# Fitting a nanobody to a DUF5615 protein

The surface this nanobody covers has two parts: a helix carrying acidic and hydrophobic side chains, and a nearby loop that runs into a strand. It belongs to a DUF5615 domain-containing protein from Bacteroidota. Every structure and change in binding described here was computed, and none was measured.

Target sequence: MLLNMKLLFDENISYRIVKKIAEHFHDSAHVSNFGLIHADDQNVRTFAESNQFAIVTNDSDFNEMAMLYGFPPKIIWLQTGNLRTDDIARLLIKHKENIMSFSENKVNSVLIITI

Starting nanobody: QVQLVESGGGSVQAGGSLRLSCAASGNTSSIFYLGWFRQAPGKEREGVAALFRNNGRTYYADSVKGRFTVSLDNAKNTVYLQMNSLKPEDTALYYCAAGDKNLGRGYSSGDFYLYWGQGTQVTVSA

In silico complex, binder last:
């Protein structure tokens, strides 16, 4: 049984990433696809929950919310500093199996990815 | 290692107030998150209130907003939960929790090693 995890990329990550990871994370999207640029983080969180996305972000705000409110949605937190879009894509693909295992995890709300 | 000890629980009638305390000891300089969770019988544990030391942000469950206040005394390494206008549905075991800013780096865990107290019971009678 093949697993898929839909990723929703926060506004601070380039929308160009979606095409670069599409082969590995089907049906992923950027917040710009849904008119969520400049949306309050709680609205982005609610959208991700309702549409079965995991949020990919480099900010702490979603992690803070997850620590109190839990999942869904799952949070993938990039603690990588400023990376180019290609490097972010390669990092996500490198960790695809960890991300898929995390998606099925019933305890943890946040996965931290570092370089 | 951090140890958390809750106190201040008890029985109170609806409309009453209680103040919970959570004293932190050990390597408390690493703590960036302190908060309160609760679990009622037969229900899943839920977040109640949290305070982040690094930025001062607070978060509350909708069910307690306006009635509960979380605060921190840095000198005593103690977080408080002031609970006003208590309702029978607030009856639960209340846990203090703390998060270390260096919780789990890498690929396998996102909800780091949260430190938890043993819990203090709050019972609100009609």
């Amino acid at each position: 049984m093949l697993l898929n995890m839909k990723l929703l990329f926060d506004e601070n990550i380039s929308y160009r990433i979606v095409k670069k990871i599409a082969e590995h994370f089907h049906d992923s999207a950027h917040v710009s696809n849904f008119g969520l640029i400049h949306a309050d983080d709680q609205n982005v969180r609610t959208f991700a929950e309702s549409n079965q996305f995991a949020i990919v972000t480099n900010d702490s705000d979603f992690n803070e919310m997850a620590m109190l409110y839990g999942f869904p949605p799952k949070i993938i937190w990039l603690q990588t500093g400023n990376l180019r879009t290609d490097d972010i894509a390669r990092l996500l693909i490198k960790h695809k199996e960890n991300i898929m295992s995390f998606s099925e995890n019933k305890v943890n709300s946040v996965l931290i990815i570092t370089i | 290692q951090v140890q958390l000890v809750e106190s201040g629980g008890g029985s109170v009638q609806a409309g009453g107030s209680l103040r919970l305390s959570c004293a932190a000891s050990g390597n408390t300089s690493s703590i960036f998150y302190l908060g309160w969770f609760r679990q009622a019988p037969g229900k899943e544990r839920e977040g109640v209130a949290a305070l982040f030391r690094n930025n001062g942000r607070t978060y509350y469950a909708d069910s307690v907003k306006g009635r509960f206040t979380v605060s921190l005394d840095n000198a005593k390494n103690t977080v408080y939960l002031q609970m006003n206008s208590l309702k029978p549905e607030d009856t639960a075991l209340y846990y203090c929790a703390a998060g270390d800013k260096n919780l789990g780096r890498g690929y396998s865990s996102g909800d780091f090693y949260l430190y938890w107290g043993q819990g203090t019971q709050v019972t609100v009678s009609a």

Numbering runs sequentially along each chain and follows no antibody scheme. At the start, the binder's CDR1 and CDR2 loops faced the target's helix around Glu64 and Met67, while CDR3 touched Met67 and lay along target residues Asn108 to Ile113. A script chose the mutations, and each variant was built on and compared with the best design so far, called the working design.

## CDR2 and the helix

The first variant put tryptophan in place of the binder's Ala50, and predicted binding deteriorated. Alanine had only grazed the target's Leu68, and with tryptophan no reliable pose emerged. The large indole ring may not have fitted where a methyl group had sat.

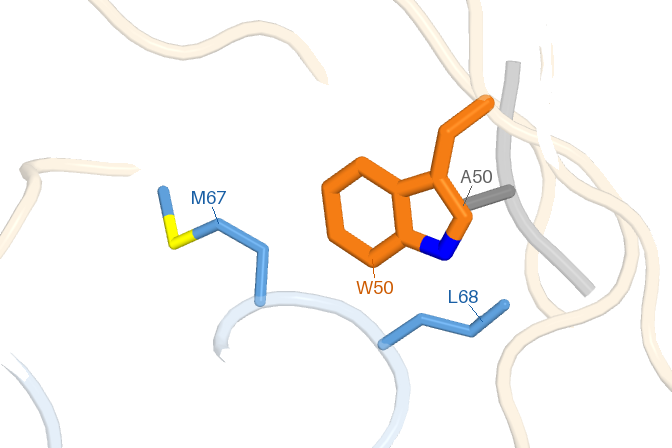
Tryptophan in place of Ala50 near the target's Met67 and Leu68, with the old side chain gray, the new one orange and target residues blue. In every panel, a dashed line is a polar contact in that particular model; the text counts only contacts that most of the models share.

Phenylalanine in place of the binder's Tyr59 was expected to compromise binding. Tyrosine had hydrogen-bonded to the target's Glu64 and packed against Glu64 and Met65. The variant could not be placed confidently, which suggests that the missing hydroxyl had helped anchor the loop.

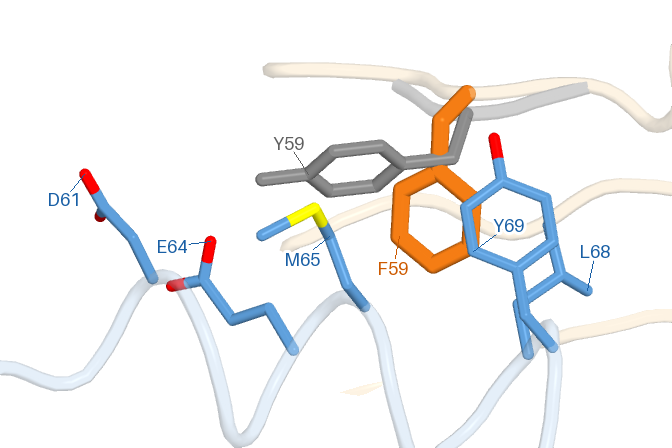
Phenylalanine in place of Tyr59, overlaid on the earlier pose near the target's Glu64 and Met65.

Threonine in place of the same Tyr59 diminished modelled binding and left the pose uncertain. Threonine has a hydroxyl, but on a side chain probably too short to reach the target's Glu64 or cover Met65.

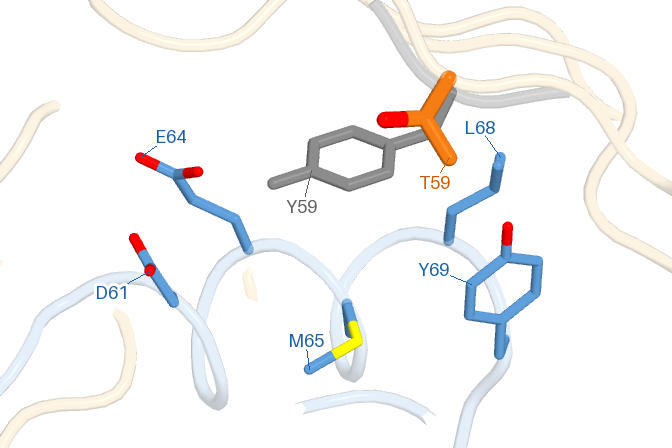
Threonine in place of Tyr59, overlaid on the earlier pose near the target's Glu64 and Met65.

With isoleucine in place of the binder's Phe52, the variant underperformed the working design in the prediction. The ring had rested on the target's Glu64 and Met67, and without it no dependable pose was found. A branched side chain may be a poor substitute for that flat face.

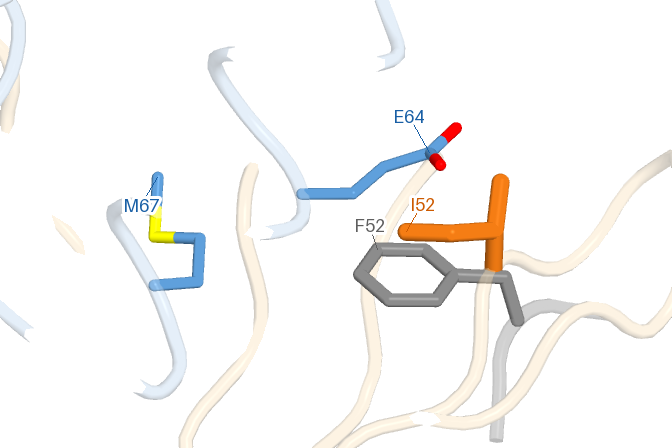
Isoleucine in place of Phe52, beside the target's Glu64 and Met67.

## CDR3 and the target's loop

Arginine in place of the binder's Gly106 produced a large computed gain. Glycine had brushed the target's Ile112, Ile113 and Thr114, whereas arginine lightly touched its Val107 and Asn108. Elsewhere, the binder's Ala50 settled against the target's Leu68, its Arg57 lost a salt bridge to Asp61, and its Tyr107 left His95 and Asn98.

Arginine's own contacts hardly explain so large a gain, though replacing a flexible glycine may have reshaped CDR3. Arg106 joined the working design.

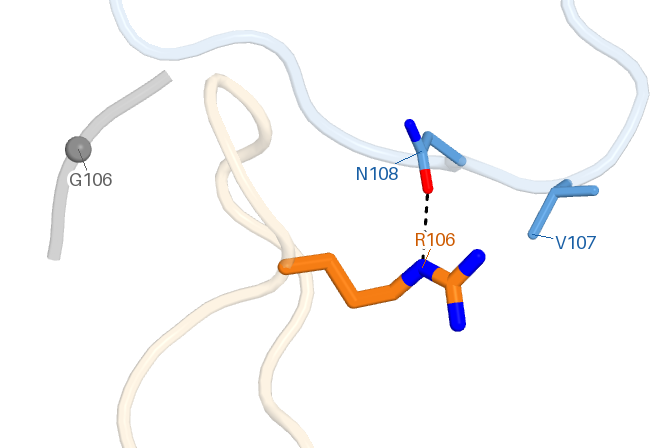
Arginine in place of Gly106 near the target's Val107 and Asn108, with the old binder overlaid on the new pose.

## Around Met67 and Leu68

With phenylalanine in place of the binder's Tyr33, binding appeared enhanced in the model. Both rings packed against the target's Met67, and the binder's Arg57 regained its salt bridge to the target's Asp61. A ring without a polar hydroxyl may sit more comfortably against methionine. Phe33 was carried forward alongside Arg106.

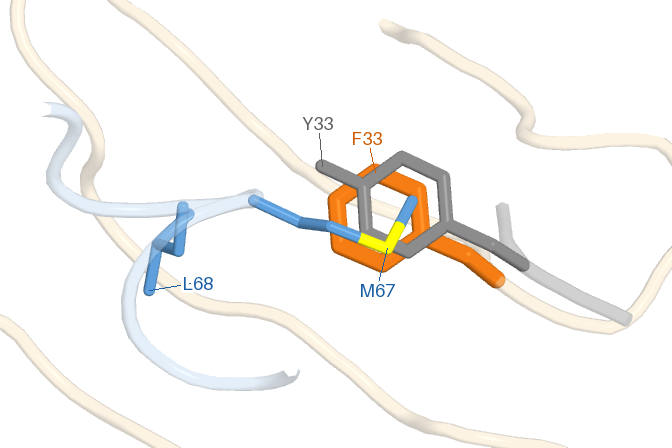
Phenylalanine in place of Tyr33, beside the target's Met67 and Leu68.

The next variant put methionine in place of the binder's Ala50 and leucine in place of its Tyr59, and predicted binding deteriorated sharply. No trustworthy pose remained. Methionine may have crowded the target's Leu68, and leucine cannot make tyrosine's hydrogen bond to Glu64, but the two effects could not be separated.

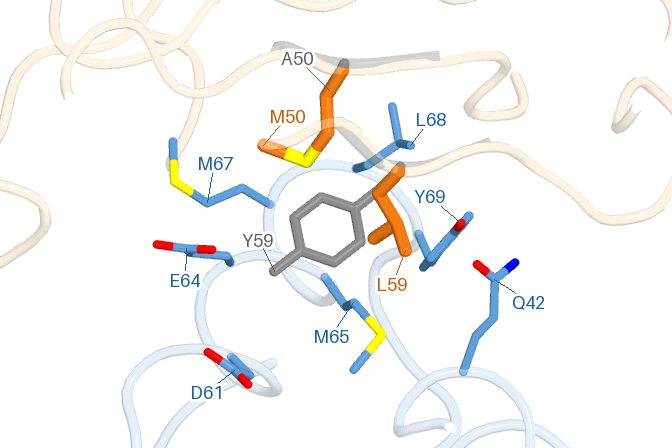
Methionine in place of Ala50 and leucine in place of Tyr59, overlaid on the earlier pose near the target's Glu64, Met65 and Leu68.

Tyrosine in place of the binder's Phe33, together with phenylalanine in place of its Tyr59, was expected to compromise binding severely. The pose became uncertain. The pair restored a hydroxyl near the target's Met67 and removed one at Glu64, and each change had been the less favored option on its own.

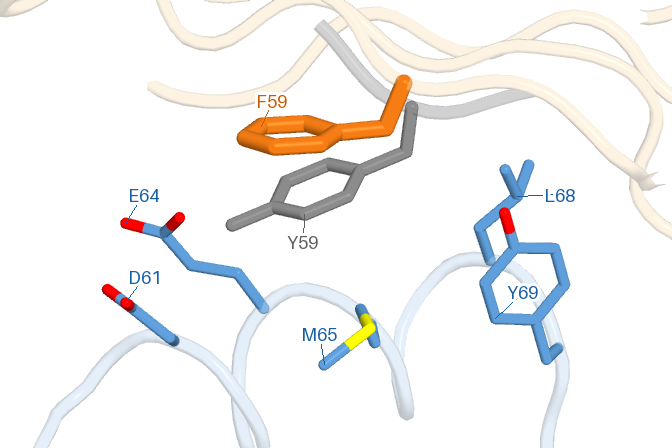
Phenylalanine in place of Tyr59, overlaid on the earlier pose near the target's Glu64 and Met65.

## Between the helix and the strand

Glutamate in place of the binder's Gly110, with leucine in place of its Phe112, greatly diminished modelled binding. Glycine had made a backbone-to-backbone hydrogen bond with the target's Val110, and phenylalanine had packed on Met67. With no credible pose to inspect, either crowding near the strand or loss of the ring could have been responsible.

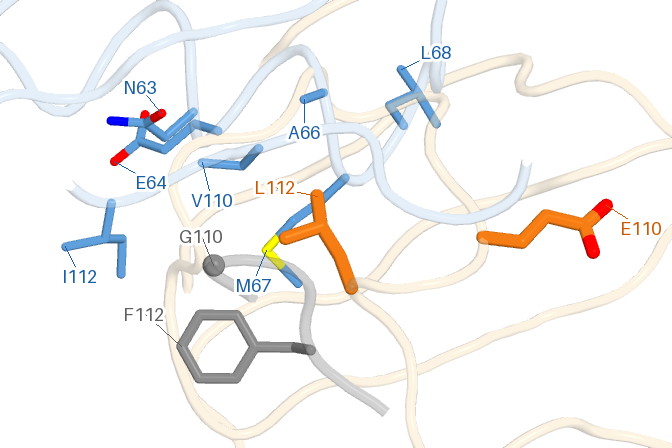
Glutamate in place of Gly110 and leucine in place of Phe112, overlaid on the earlier pose near the target's Met67 and Val110.

A variant with histidine in place of the binder's Phe33 and isoleucine in place of its Phe112 fell far below the working design in the prediction. Both original rings had touched the target's Met67, and the variant had no confident placement. One more polar side chain and one smaller one may have covered the methionine poorly, though neither was tested alone.

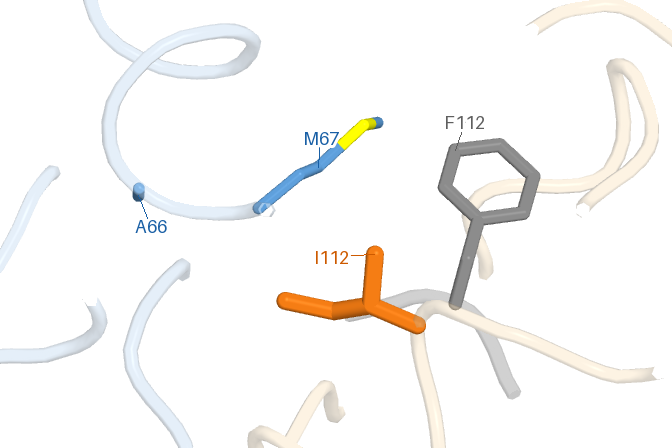
Isoleucine in place of Phe112, beside the target's Ala66 and Met67.

Aspartate in place of the binder's Gly110 was negative for computed binding. The backbone hydrogen bond to the target's Val110 gave way to a glancing contact with Ser109. The binder's Asp111 also lost its packing on the target's Asn108 and its bond to the Ser109 backbone, while Arg106 lost a hydrogen bond it had by then formed with Asn108. Having no side chain probably let glycine bring the two backbones close together.

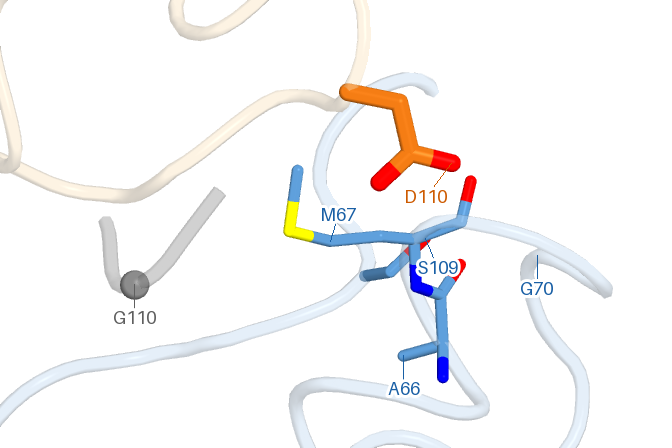
Aspartate in place of Gly110 near the target's Met67 and Ser109, with the old binder overlaid on the new pose.

With isoleucine in place of the binder's Phe32, binding appeared diminished in the model. Phenylalanine had packed on the target's Met67, but isoleucine, perhaps too short, made no lasting contact. The binder's Phe112 gained packing on the target's Val110, while its Arg105, Arg106 and Asp111 lost contacts with Ile112, Asn108 and Ser109, respectively.

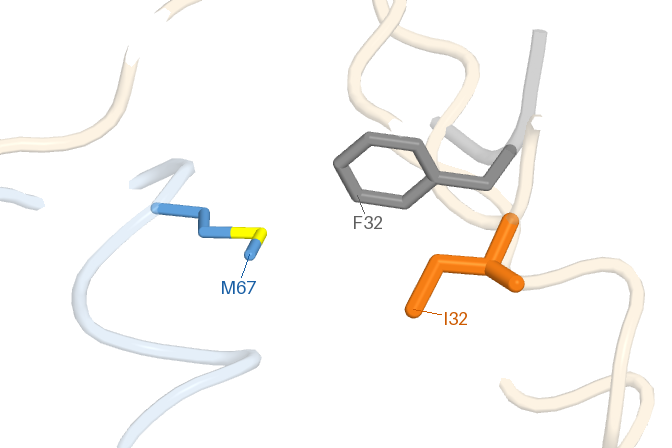
Isoleucine in place of Phe32, beside the target's Met67.

## The acidic face of the helix

Phenylalanine in place of the binder's Tyr59 was tried alone again, now alongside Phe33 and Arg106, and predicted binding deteriorated steeply. Once more, no reliable pose survived the loss of the hydroxyl that had faced the target's Glu64. This mutation was therefore enough to account for the earlier drop when it was paired with Tyr33.

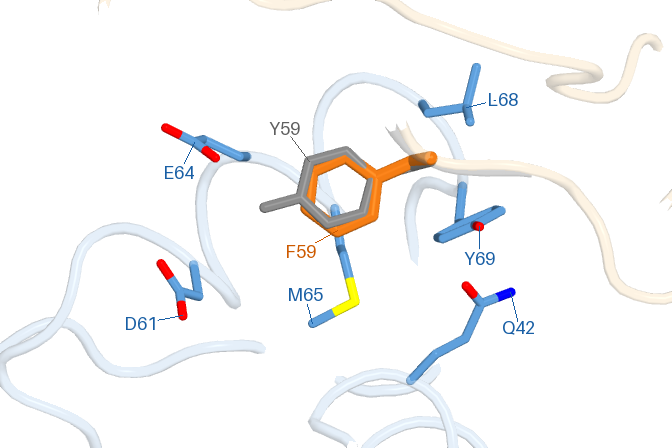
Phenylalanine in place of Tyr59, overlaid on the earlier pose near the target's Asp61, Glu64 and Met65.

Serine in place of the binder's Arg57 was expected to weaken binding greatly. Arginine had formed salt bridges with the target's Asp61 and Glu64. Serine has neither the charge nor the reach to do so, which probably explains why no convincing pose was found.

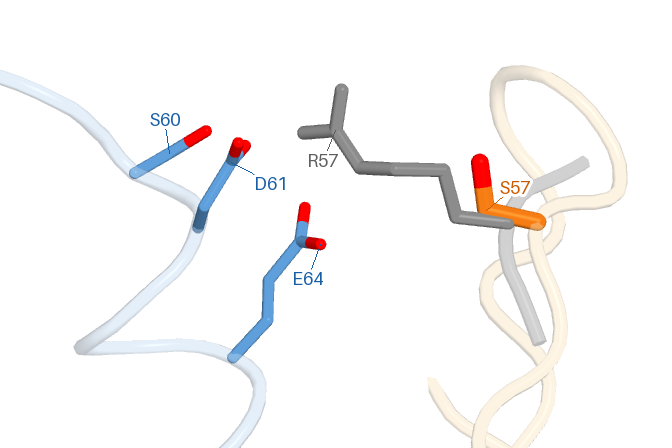
Serine in place of Arg57, overlaid on the earlier pose near the target's Ser60, Asp61 and Glu64.

Alanine in place of the binder's Tyr59 heavily diminished modelled binding and left the pose unresolved. It removed both the hydrogen-bonding group at the target's Glu64 and the ring against Met65. Taken with phenylalanine and threonine, this suggested that the position needed a hydroxyl held out at the end of a ring.

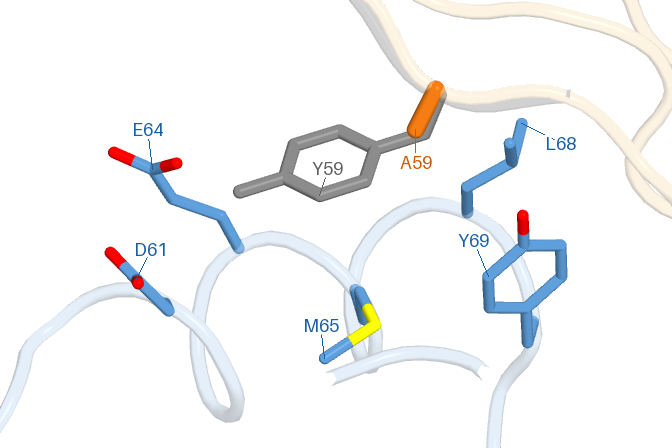
Alanine in place of Tyr59, overlaid on the earlier pose near the target's Glu64 and Met65.

## Side chains along CDR3

With tryptophan in place of the binder's Phe112, the variant roughly matched the working design in the prediction. Both rings packed on the target's Met67, so the extra bulk seemed tolerated without adding anything. Phenylalanine stayed.

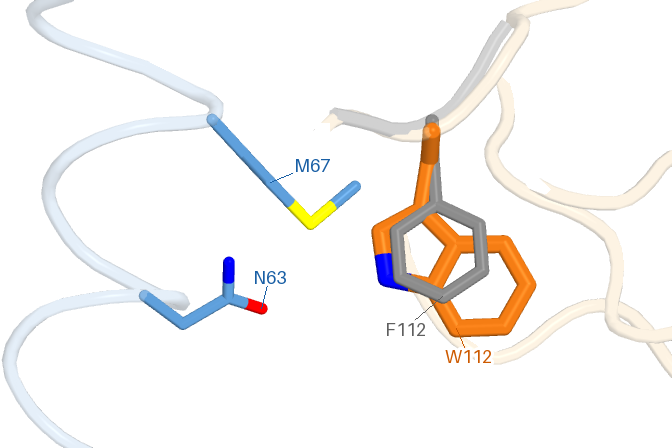
Tryptophan in place of Phe112, beside the target's Asn63 and Met67.

Tyrosine in place of the binder's Gly104, together with serine in place of its Tyr107, was positive for computed binding. Neither original residue had a steady contact by this point. The new tyrosine packed on the target's Ile112, and the serine brushed Asn108.

The binder's Arg105 traded its packing on the target's Ile112 for a hydrogen bond to the Val107 backbone, while the binder's Arg106 and Ser109 lost contacts with Asn108. A ring over hydrophobic Ile112 is a plausible benefit, but neither mutation was isolated. Both were kept.

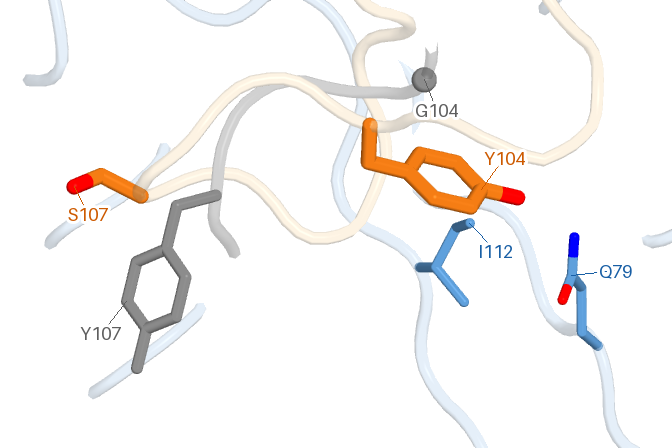
Tyrosine in place of Gly104 and serine in place of Tyr107, with the target's Gln79 and Ile112.

## What this surface wants

That variant, carrying Phe33, Tyr104, Arg106 and Ser107, was the best overall. It had a confidently modelled interface and was predicted to bind far better than the starting nanobody.

Final nanobody: QVQLVESGGGSVQAGGSLRLSCAASGNTSSIFFLGWFRQAPGKEREGVAALFRNNGRTYYADSVKGRFTVSLDNAKNTVYLQMNSLKPEDTALYYCAAGDKNLYRRSSSGDFYLYWGQGTQVTVSA

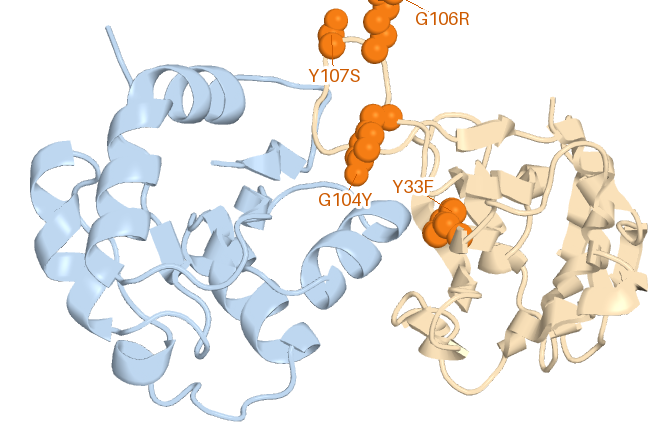
The whole final complex, with the target pale blue, the binder pale orange and side chains that differ from the start as orange spheres.

On the helix, the predictions favor aromatic rings around the target's Met67, supplied by binder positions 32, 33, 52 and 112. Phenylalanine suited all four, and tryptophan did about as well at 112. The target's Glu64 calls for polar partners, especially the hydroxyl of the binder's Tyr59 and the positive charge of its Arg57. Beside the target's Leu68, a small residue is favored at binder position 50.

Along the target's loop and strand, the predictions favor glycine at binder position 110, next to the Asp111 that hydrogen-bonds to the target's backbone. They also favor arginine at 106, for reasons the contacts leave unclear, and Tyr104 over the target's Ile112 in combination with Ser107.

The changes they discourage are bulk at binder position 50, an acidic side chain at 110, branched aliphatic replacements for the rings around the target's Met67, and the loss of the binder's Arg57 or Tyr59.